This site on a DUF1922 domain-containing protein from Archaea poses a problem of charge and shape. Arginine and lysine side chains lie among small polar residues, exposed backbone and a little hydrophobic surface, and a binder has to accommodate them all at once.

Target sequence: MTEKERFWIIKCPRCHTHQIADSRNKSKTCSQCSRRFEILDLPILASAKDAREARAIVAELKMPRTTLSEPKVI

The starting design is an antibody Fv: VH: QVQLVQSGAEVRKPGASTKVSCKASGYTFTDFNIHWVRQAPGQGLEWMGIIFPEDGETTYAQKLQGRVTMTRDTSTSTVYMELSSLRSEDTAVYYCARPYGGDGGGGFTFGYWGQGTLVTVSS VL: QSVLTQPSSVSGTPGQRVTISCSGSSSNIDLNNVNWYQQLPGTAPKLLIYGDNKRPSGVPDRFSGSKSGTSASLAISGLQSEDEADYYCAALDDSLDAQVFGGGTKLTVL

Here is the predicted structure of the unmutated complex.
């Protein structure tokens, strides 16, 4: 339905860090572990029209969470 | 304590090859990748490629693909960079570099550098 | 020539604040961390700033980095004569799959 957005949120297949890939490229070099990998067959976790939106999505994926609903055991 | 010590200066003719060594000490050799960066006289820095000592995997700058080969010897904690078919524009100081390893830096944050090796290609 | 664009020179007087700009693109600075290197004459580069704005151990807090969109900036406050050096910005470029550098900026302390 929507047009393909330019930036894809993916995980590095080696170190599993969240990364932003440009969908026009065939490969990416992981900024964390430095391994080069192909983008083609990776799961696309989310997409964005520009880098600002993509960074916001990655930041949300890394946001700490509190488990407030976990019941106390007695 | 981390040290990268490189082999000495070389003079080569066009069309020859050069092989520069970089001996690592002060850390676990296979824990960090090694990059090579060169600097022509009076010029800026140019990234050449990366080697992973853990498994020997390499990635080279597109401009140098087919002329550069990086290898390592884990028994001596040493990496090598070989550049073939030398031209006068390959005259440069060649550096090896290792990641800093600080939080949030990643593998392209060059925290430790060798002293440099001048390779002169004279016609 | 350089993928990242820096001014060729900047100058300042002791005690002043100077900035060095680094202009890139959506393929490098916009997506990837910026690092800065200081190179004193006749020496190897030294890591000055990493992760856009972080200082490695031993780098004084008068050095600071910032980034906005496709541009980055290095600021040096309390300028000292020993800060006279060449400064390079660097970032990973996703189109080239390579580390790219600025052309370097010569800082002169007057």
């Amino acid at each position: 339905m929507t047009e393909k957005e330019r930036f894809w949120i993916i995980k590095c297949p080696r170190c599993h860090t969240h990364q932003i890939a440009d969908s026009r490229n065939k490969s990416k070099t992981c900024s964390q572990c430095s391994r080069r990998f192909e983008i083609l067959d990776l799961p696309i976790l989310a997409s964005a029209k520009d880098a600002r939106e993509a960074r916001a999505i990655v930041a949300e994926l890394k946001m700490p969470r509190t488990t407030l609903s976990e019941p106390k055991v007695i | 304590q981390v040290q990268l010590v490189q082999s000495g200066a070389e003079v080569r003719k066009p069309g020859a090859s050069t092989k520069v060594s970089c001996k690592a000490s002060g850390y676990t050799f296979t824990d960090f990748n090694i990059h090579w960066v060169r600097q022509a006289p009076g010029q800026g820095l140019e990234w050449m490629g990366i080697i992973f000592p853990e498994d020997g995997e390499t990635t080279y700058a597109q401009k140098l693909q087919g002329r550069v080969t990086m290898t390592r010897d884990t028994s001596t904690s040493t990496v090598y960079m070989e550049l073939s078919s030398l031209r006068s524009e390959d005259t440069a100081v060649y550096y090896c570099a290792r990641p800093y390893g600080g939080d949030g830096g990643g593998g392209f944050t060059f925290g430790y550098w060798g002293q440099g090796t001048l390779v002169t290609v004279s016609s | 020539q350089s993928v990242l664009t820096q001014p060729s020179s900047v100058s300042g007087t002791p005690g002043q604040r100077v900035t060095i700009s680094c202009s890139g693109s959506s393929s490098n600075i916009d997506l990837n961390n910026v690092n800065w290197y200081q190179q004193l004459p006749g020496t190897a580069p030294k890591l000055l700033i990493y992760g856009d704005n972080k200082r490695p151990s031993g780098v004084p807090d008068r050095f600071s980095g910032s980034k906005s969109g496709t541009s980055a900036s290095l600021a040096i406050s309390g300028l000292q004569s020993e800060d006279e050096a060449d400064y390079y910005c660097a970032a990973l470029d996703d189109s080239l799959d390579a580390q790219v550098f600025g052309g370097g900026t010569k800082l002169t302390v007057l």

All structures and binding outcomes here come from computational prediction, not measurement. H: and L: mark the binder's heavy and light chains, and target residues carry no prefix. Numbering is sequential along each chain.

## Mutant 1

Assessed against the target, H:N33T + L:S26D is predicted to bind more strongly than the starting design. In CDR-L1, aspartate turns a hydrogen bond with R6 into a salt bridge. H:T33 gives up the asparagine's hydrogen bond to S34, and H:E54 loses its salt bridge with R35. The new charge pair plausibly outweighs these losses. Both substitutions enter the working design.

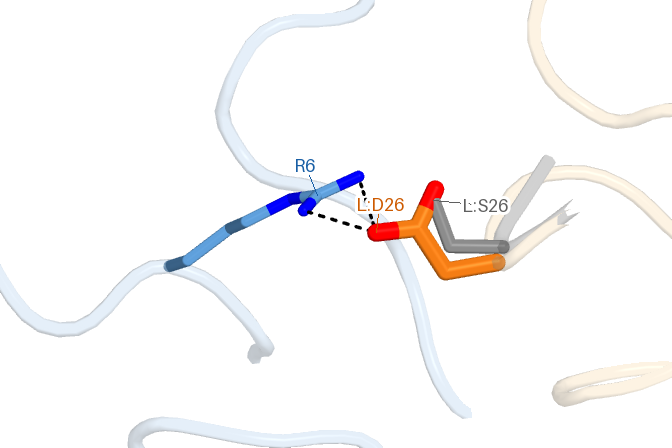
L:S26D beside R6, with the old side chain gray, the new one orange and target residues blue. Throughout, dashed lines are the polar contacts of just the one model drawn; the text goes by what most predictions agree on, which may be fewer bonds.

## Mutant 2

With L:L31F + L:N32T, binding would probably be compromised. Phenylalanine keeps the leucine's packing against F7 and I20 and also reaches A51 and R55, while threonine loses a faint contact with K28. The ring may fit less well, but the contacts offer no clear explanation. The working design stands.

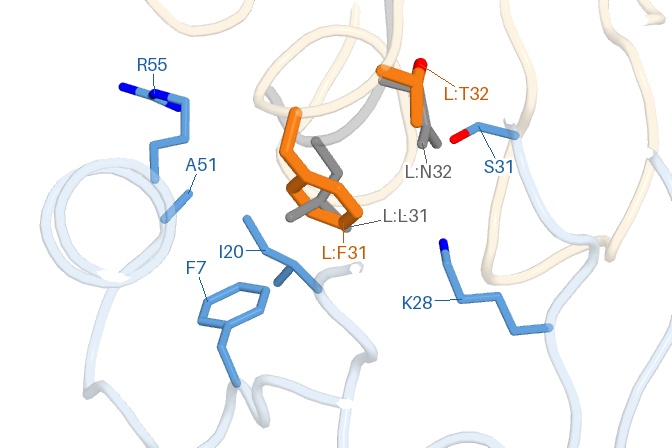
L:L31F + L:N32T with F7, I20, K28, A51 and R55.

## Mutant 3

H:F52Y + L:D97K greatly weakens predicted affinity and is dropped. Tyrosine still packs against S34 and R35, adding hydrogen bonds to their backbone. In CDR-L3, lysine loses the aspartate's hydrogen bonds to S27, T29 and R36, along with the R36 salt bridge. Dismantling this network and placing positive charge beside arginine probably both hurt.

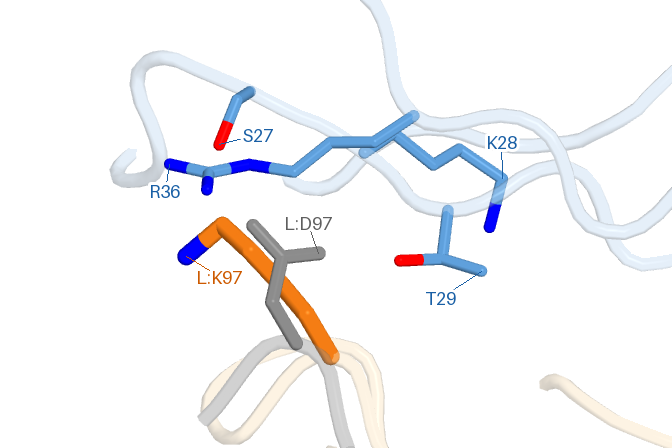
L:D97K with S27, K28, T29 and R36.

## Mutant 4

Modeling suggests that the binder roughly retains its affinity with H:T59I + H:G107N + L:D30A. Isoleucine rests against R36 as threonine does. In CDR-H3, asparagine replaces glancing contacts with packing and hydrogen bonds along Q32, C33 and S34. L:A30 keeps a backbone hydrogen bond to R55 but loses that salt bridge and the A51 packing. Gains and losses may cancel, and the working design is unchanged.

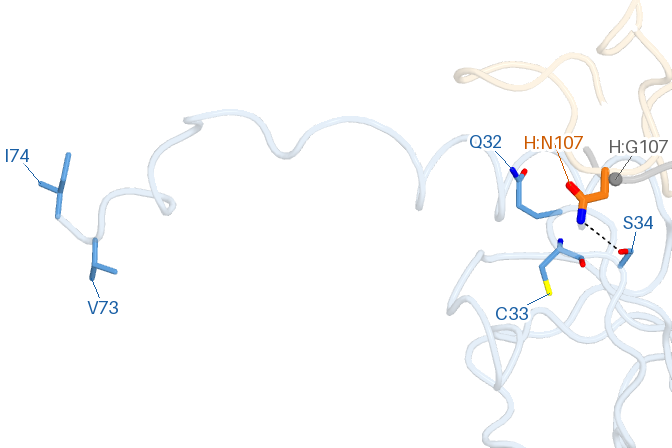
H:G107N with Q32, C33 and S34.

## Mutant 5

The H:D31A + H:D55P mutant is predicted to bind far less strongly than the working design. Neither residue at H:31 holds a steady target contact. Proline removes the H:D55 salt bridge with R35 and may distort CDR-H2, since nearby H:E57 also stops packing against R35. Neither substitution is kept.

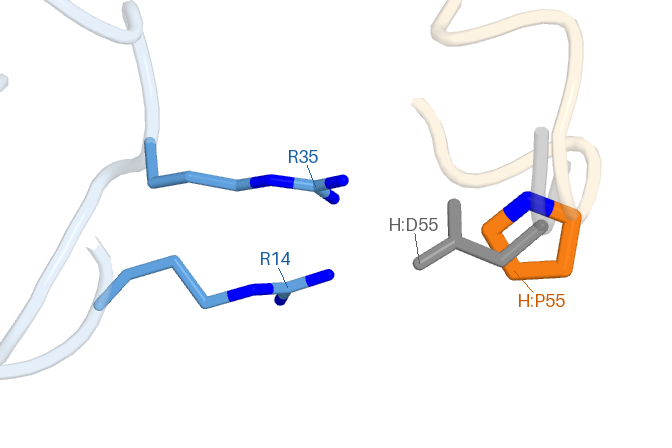
H:D55P with R14 and R35.

## Mutant 6

If H:E54D + L:L31S were made, binding would probably suffer. H:D54 improves on a marginal R35 contact by forming a salt bridge, and it also packs against V73. L:S31, however, only grazes F7 and I20. Serine seems too small and polar to cover this hydrophobic patch, and the pair is set aside.

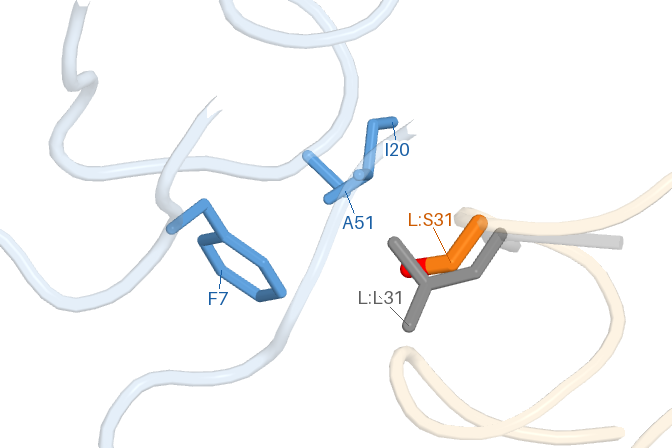
L:L31S with F7, I20 and A51.

## Mutant 7

H:F32I + L:L92R sharply lowers predicted affinity and is discarded. Isoleucine finds L68 and P71, where phenylalanine has no steady contact. Arginine keeps the leucine's packing on T29 and adds a hydrogen bond. Yet the pose shifts, costing contacts with S27, R35 and R36. A long cation may sit poorly against this basic surface.

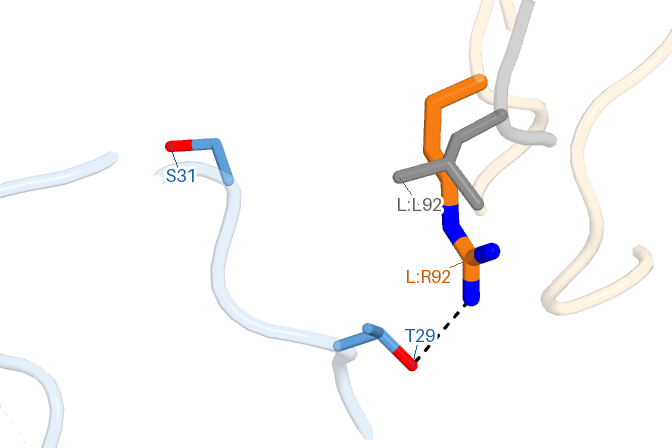
L:L92R with T29 and S31.

## Mutant 8

In the model, the binder loses affinity upon H:F32L + H:T59I + L:D26S. H:32 remains without a steady contact, and H:59 still packs against R36. Reverting to serine removes the R6 salt bridge, and the pose shifts. This agrees with mutant 1 in favoring aspartate at L:26, though neither isolates it. The working design stands.

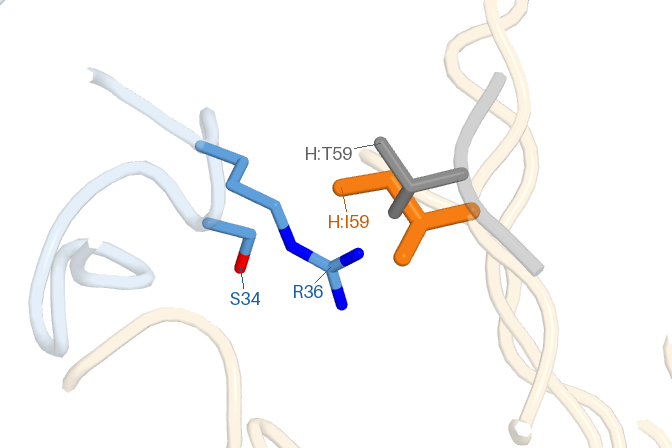
H:T59I with S34 and R36.

## Mutant 9

Binding of H:G107F + L:S27D is predicted to be much weaker than that of the working design. Phenylalanine packs against C33 and S34, which may crowd a loop where glycine makes only light contact. L:D27 trades a slight R6 contact for a salt bridge with R24, but also approaches the like-charged D22. Either bulk or repulsion could be responsible, and neither substitution is kept.

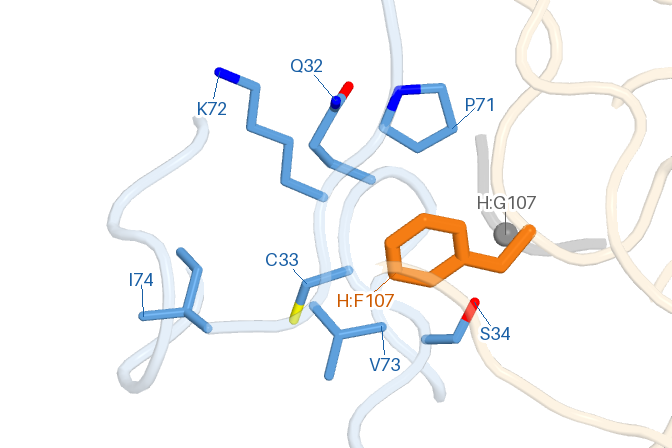
H:G107F with Q32, C33 and S34.

## Mutant 10

Introducing L:L31I + L:N32P would probably impair binding. Isoleucine preserves packing against F7 and I20 and adds A51, while proline loses the faint K28 contact. The contacts explain little, though branching or proline's rigidity could strain CDR-L1. The pair is dropped.

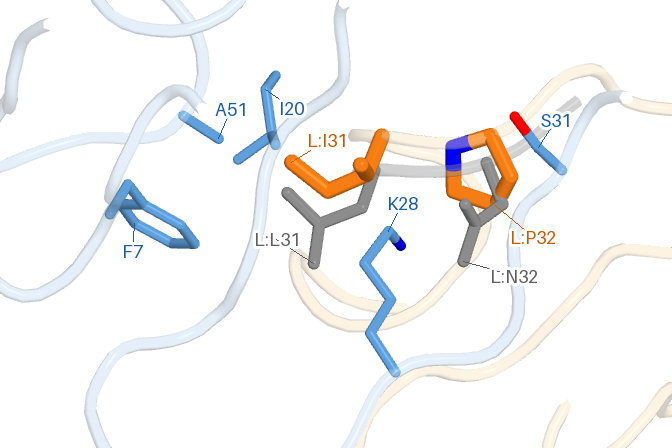
L:L31I + L:N32P with F7, I20, K28 and A51.

## Mutant 11

H:F52D + L:D26E severely weakens predicted affinity and is not kept. Glutamate maintains the R6 salt bridge and adds packing against F7 and A51. H:D52 forms salt bridges with R14 and R35 but surrenders the ring's packing on S34 and R35. In an already acidic loop, more charge is probably a poor exchange for that nonpolar surface.

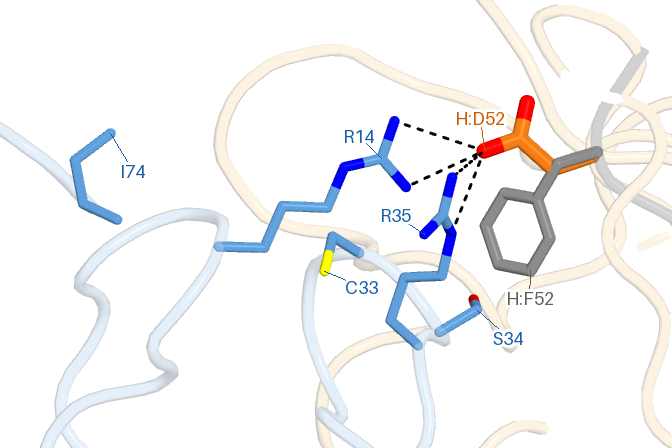
H:F52D with R14, S34 and R35.

## Mutant 12

Modeling suggests that H:I50H + H:F52Y costs the binder affinity. Histidine turns a marginal S34 contact into packing and a backbone hydrogen bond. Tyrosine bonds to the C33 backbone and stays against R35, but no longer packs on S34. The new polar groups may not repay the cost of shedding water. The working design stands.

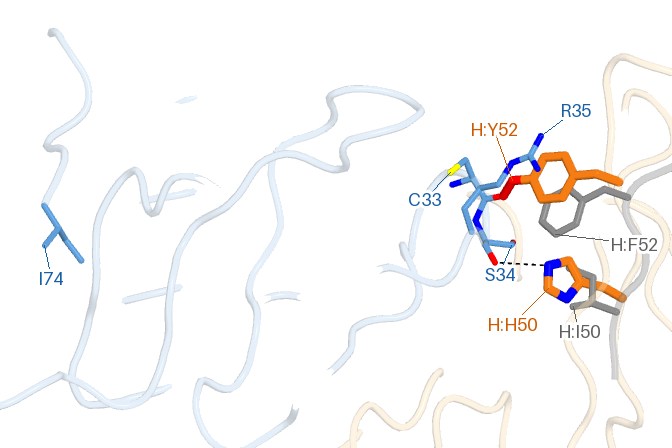
H:I50H + H:F52Y with C33, S34 and R35.

## Mutant 13

The L:D30E + L:D97N mutant is predicted to bind more strongly than the working design. Glutamate preserves the contacts with A51 and R55. Asparagine loses the R36 salt bridge but keeps the hydrogen bonds to S27, T29 and R36, suggesting that these matter more than charge at L:97. CDR-H1 also gains contacts with I74. Both substitutions are carried forward, their separate contributions unresolved.

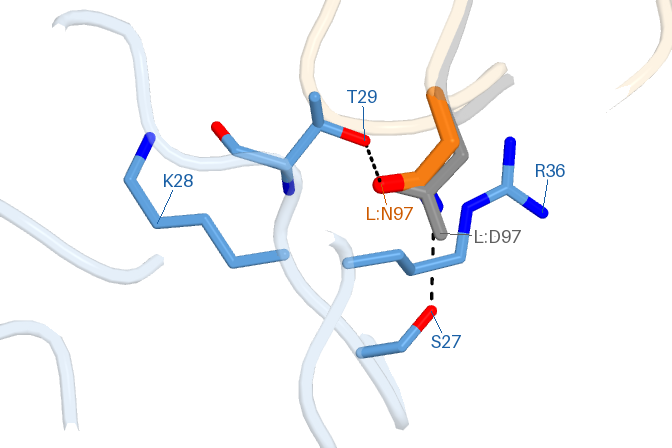
L:D97N with S27, K28, T29 and R36.

## Mutant 14

With H:F52Y + H:D55N, binding would probably be weakened. Tyrosine bonds to the backbone of C33 and R35 and packs against R35 and V73, but leaves S34. Neutral H:N55 merely brushes R35, losing the salt bridge. As in mutant 5, that acid appears useful, although tyrosine may share the blame. Neither is kept.

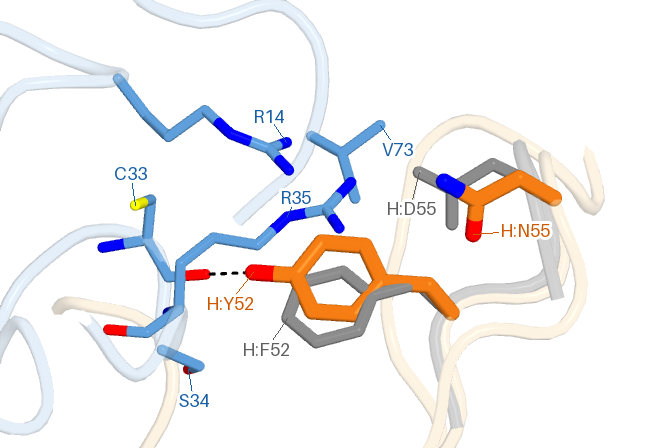
H:F52Y + H:D55N with C33, S34, R35 and V73.

## Mutant 15

L:E30W + L:N32Q + L:N97Y greatly reduces predicted affinity and is discarded. Tryptophan keeps the A51 packing and the backbone bond to R55 but loses the salt bridge. L:32 stays peripheral. Tyrosine retains a hydrogen bond to S27 and loses those to T29 and R36. Like lysine, it is probably too large for this polar network.

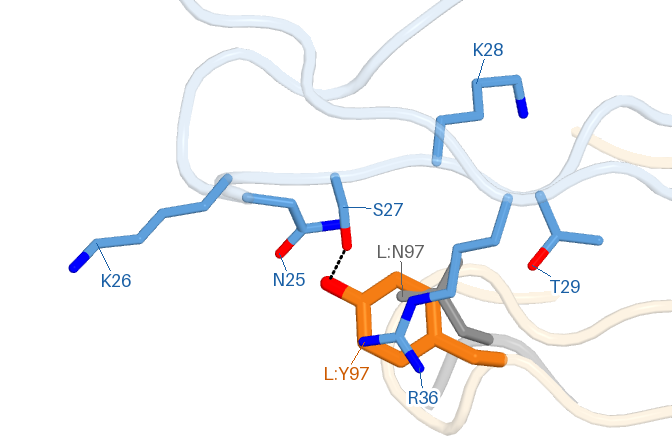
L:N97Y with S27, K28, T29 and R36.

## Mutant 16

In the model, the binder gains affinity upon H:E57D + H:G106N + L:D94N. H:D57 keeps the salt bridge with R35 and releases R14. H:N106 firms up the glycine's light contacts, bonding to the S31 backbone and packing against Q32. L:N94 exchanges the K28 salt bridge for packing, keeps its backbone bond to N25 and adds a hydrogen bond to the I20 backbone. These bonds plausibly outweigh the lost charge pairs and I74 contacts. All three substitutions join the working design.

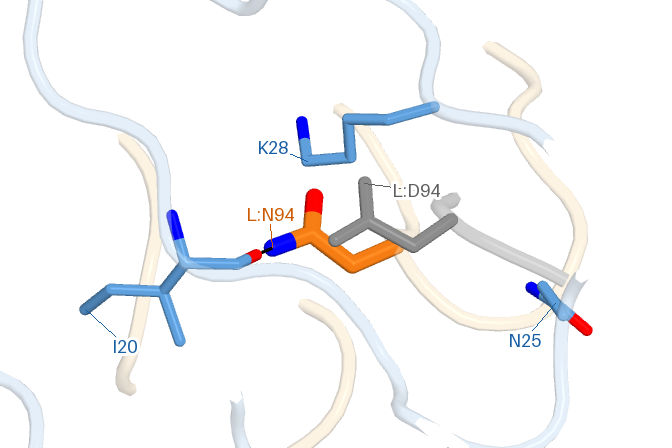
L:D94N with I20, N25 and K28.

## Mutant 17

H:D31V + H:G105K + H:G107L is predicted to bind far less strongly than the working design and is dropped. H:D31 has no steady contact to lose, but both glycines make backbone hydrogen bonds to Q32. The mutant cannot be placed reliably, so its contacts are unknown. Bulky side chains may obstruct the close approach of CDR-H3.

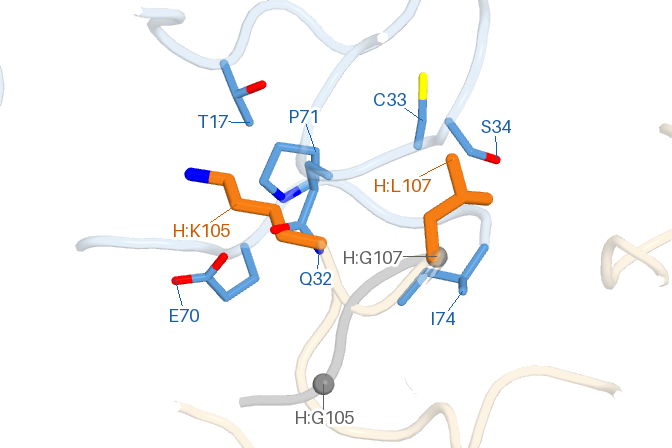
H:G105K + H:G107L laid onto the working design's pose, with Q32, C33 and S34.

## The final design

Mutant 16 is the best overall, with a confidently modeled interface and far stronger predicted binding than the start. It carries H:N33T + H:E57D + H:G106N + L:S26D + L:D30E + L:D97N + L:D94N.

Final sequence: VH: QVQLVQSGAEVRKPGASTKVSCKASGYTFTDFTIHWVRQAPGQGLEWMGIIFPEDGDTTYAQKLQGRVTMTRDTSTSTVYMELSSLRSEDTAVYYCARPYGGDGGNGFTFGYWGQGTLVTVSS VL: QSVLTQPSSVSGTPGQRVTISCSGSDSNIELNNVNWYQQLPGTAPKLLIYGDNKRPSGVPDRFSGSKSGTSASLAISGLQSEDEADYYCAALDNSLNAQVFGGGTKLTVL

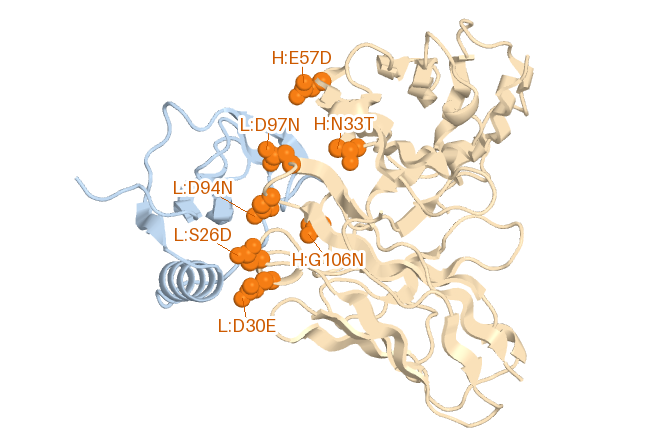
The final complex, with the target pale blue, the binder pale orange and side chains that differ from the start as orange spheres.

## What the target asks of a binder

The predictions favor selectively placed acids: H:E54, H:D55 and H:D57 around R35, and L:D26 against R6. Elsewhere they favor compact polar groups, with asparagine at L:94, L:97 and H:106 bonding to target backbone at I20, S27, T29 and S31. L:E30 meets A51 and R55, though without a salt bridge in the final model.

The favored nonpolar contacts are L:L31 on F7 and I20, H:F52 on S34 and R35, H:F108 on T29 and S34, and L:L92 on S31. Every mutant replacing L:L31 or H:F52 is predicted to bind less well, even those adding contacts.

The models argue against bulk at H:105, H:107 and L:97, although asparagine appears tolerated at H:107. They also disfavor new positive charge in CDR-L3, an acid near D22 and loss of the acid at H:55. Because every mutant combines substitutions, each of these preferences remains an inference.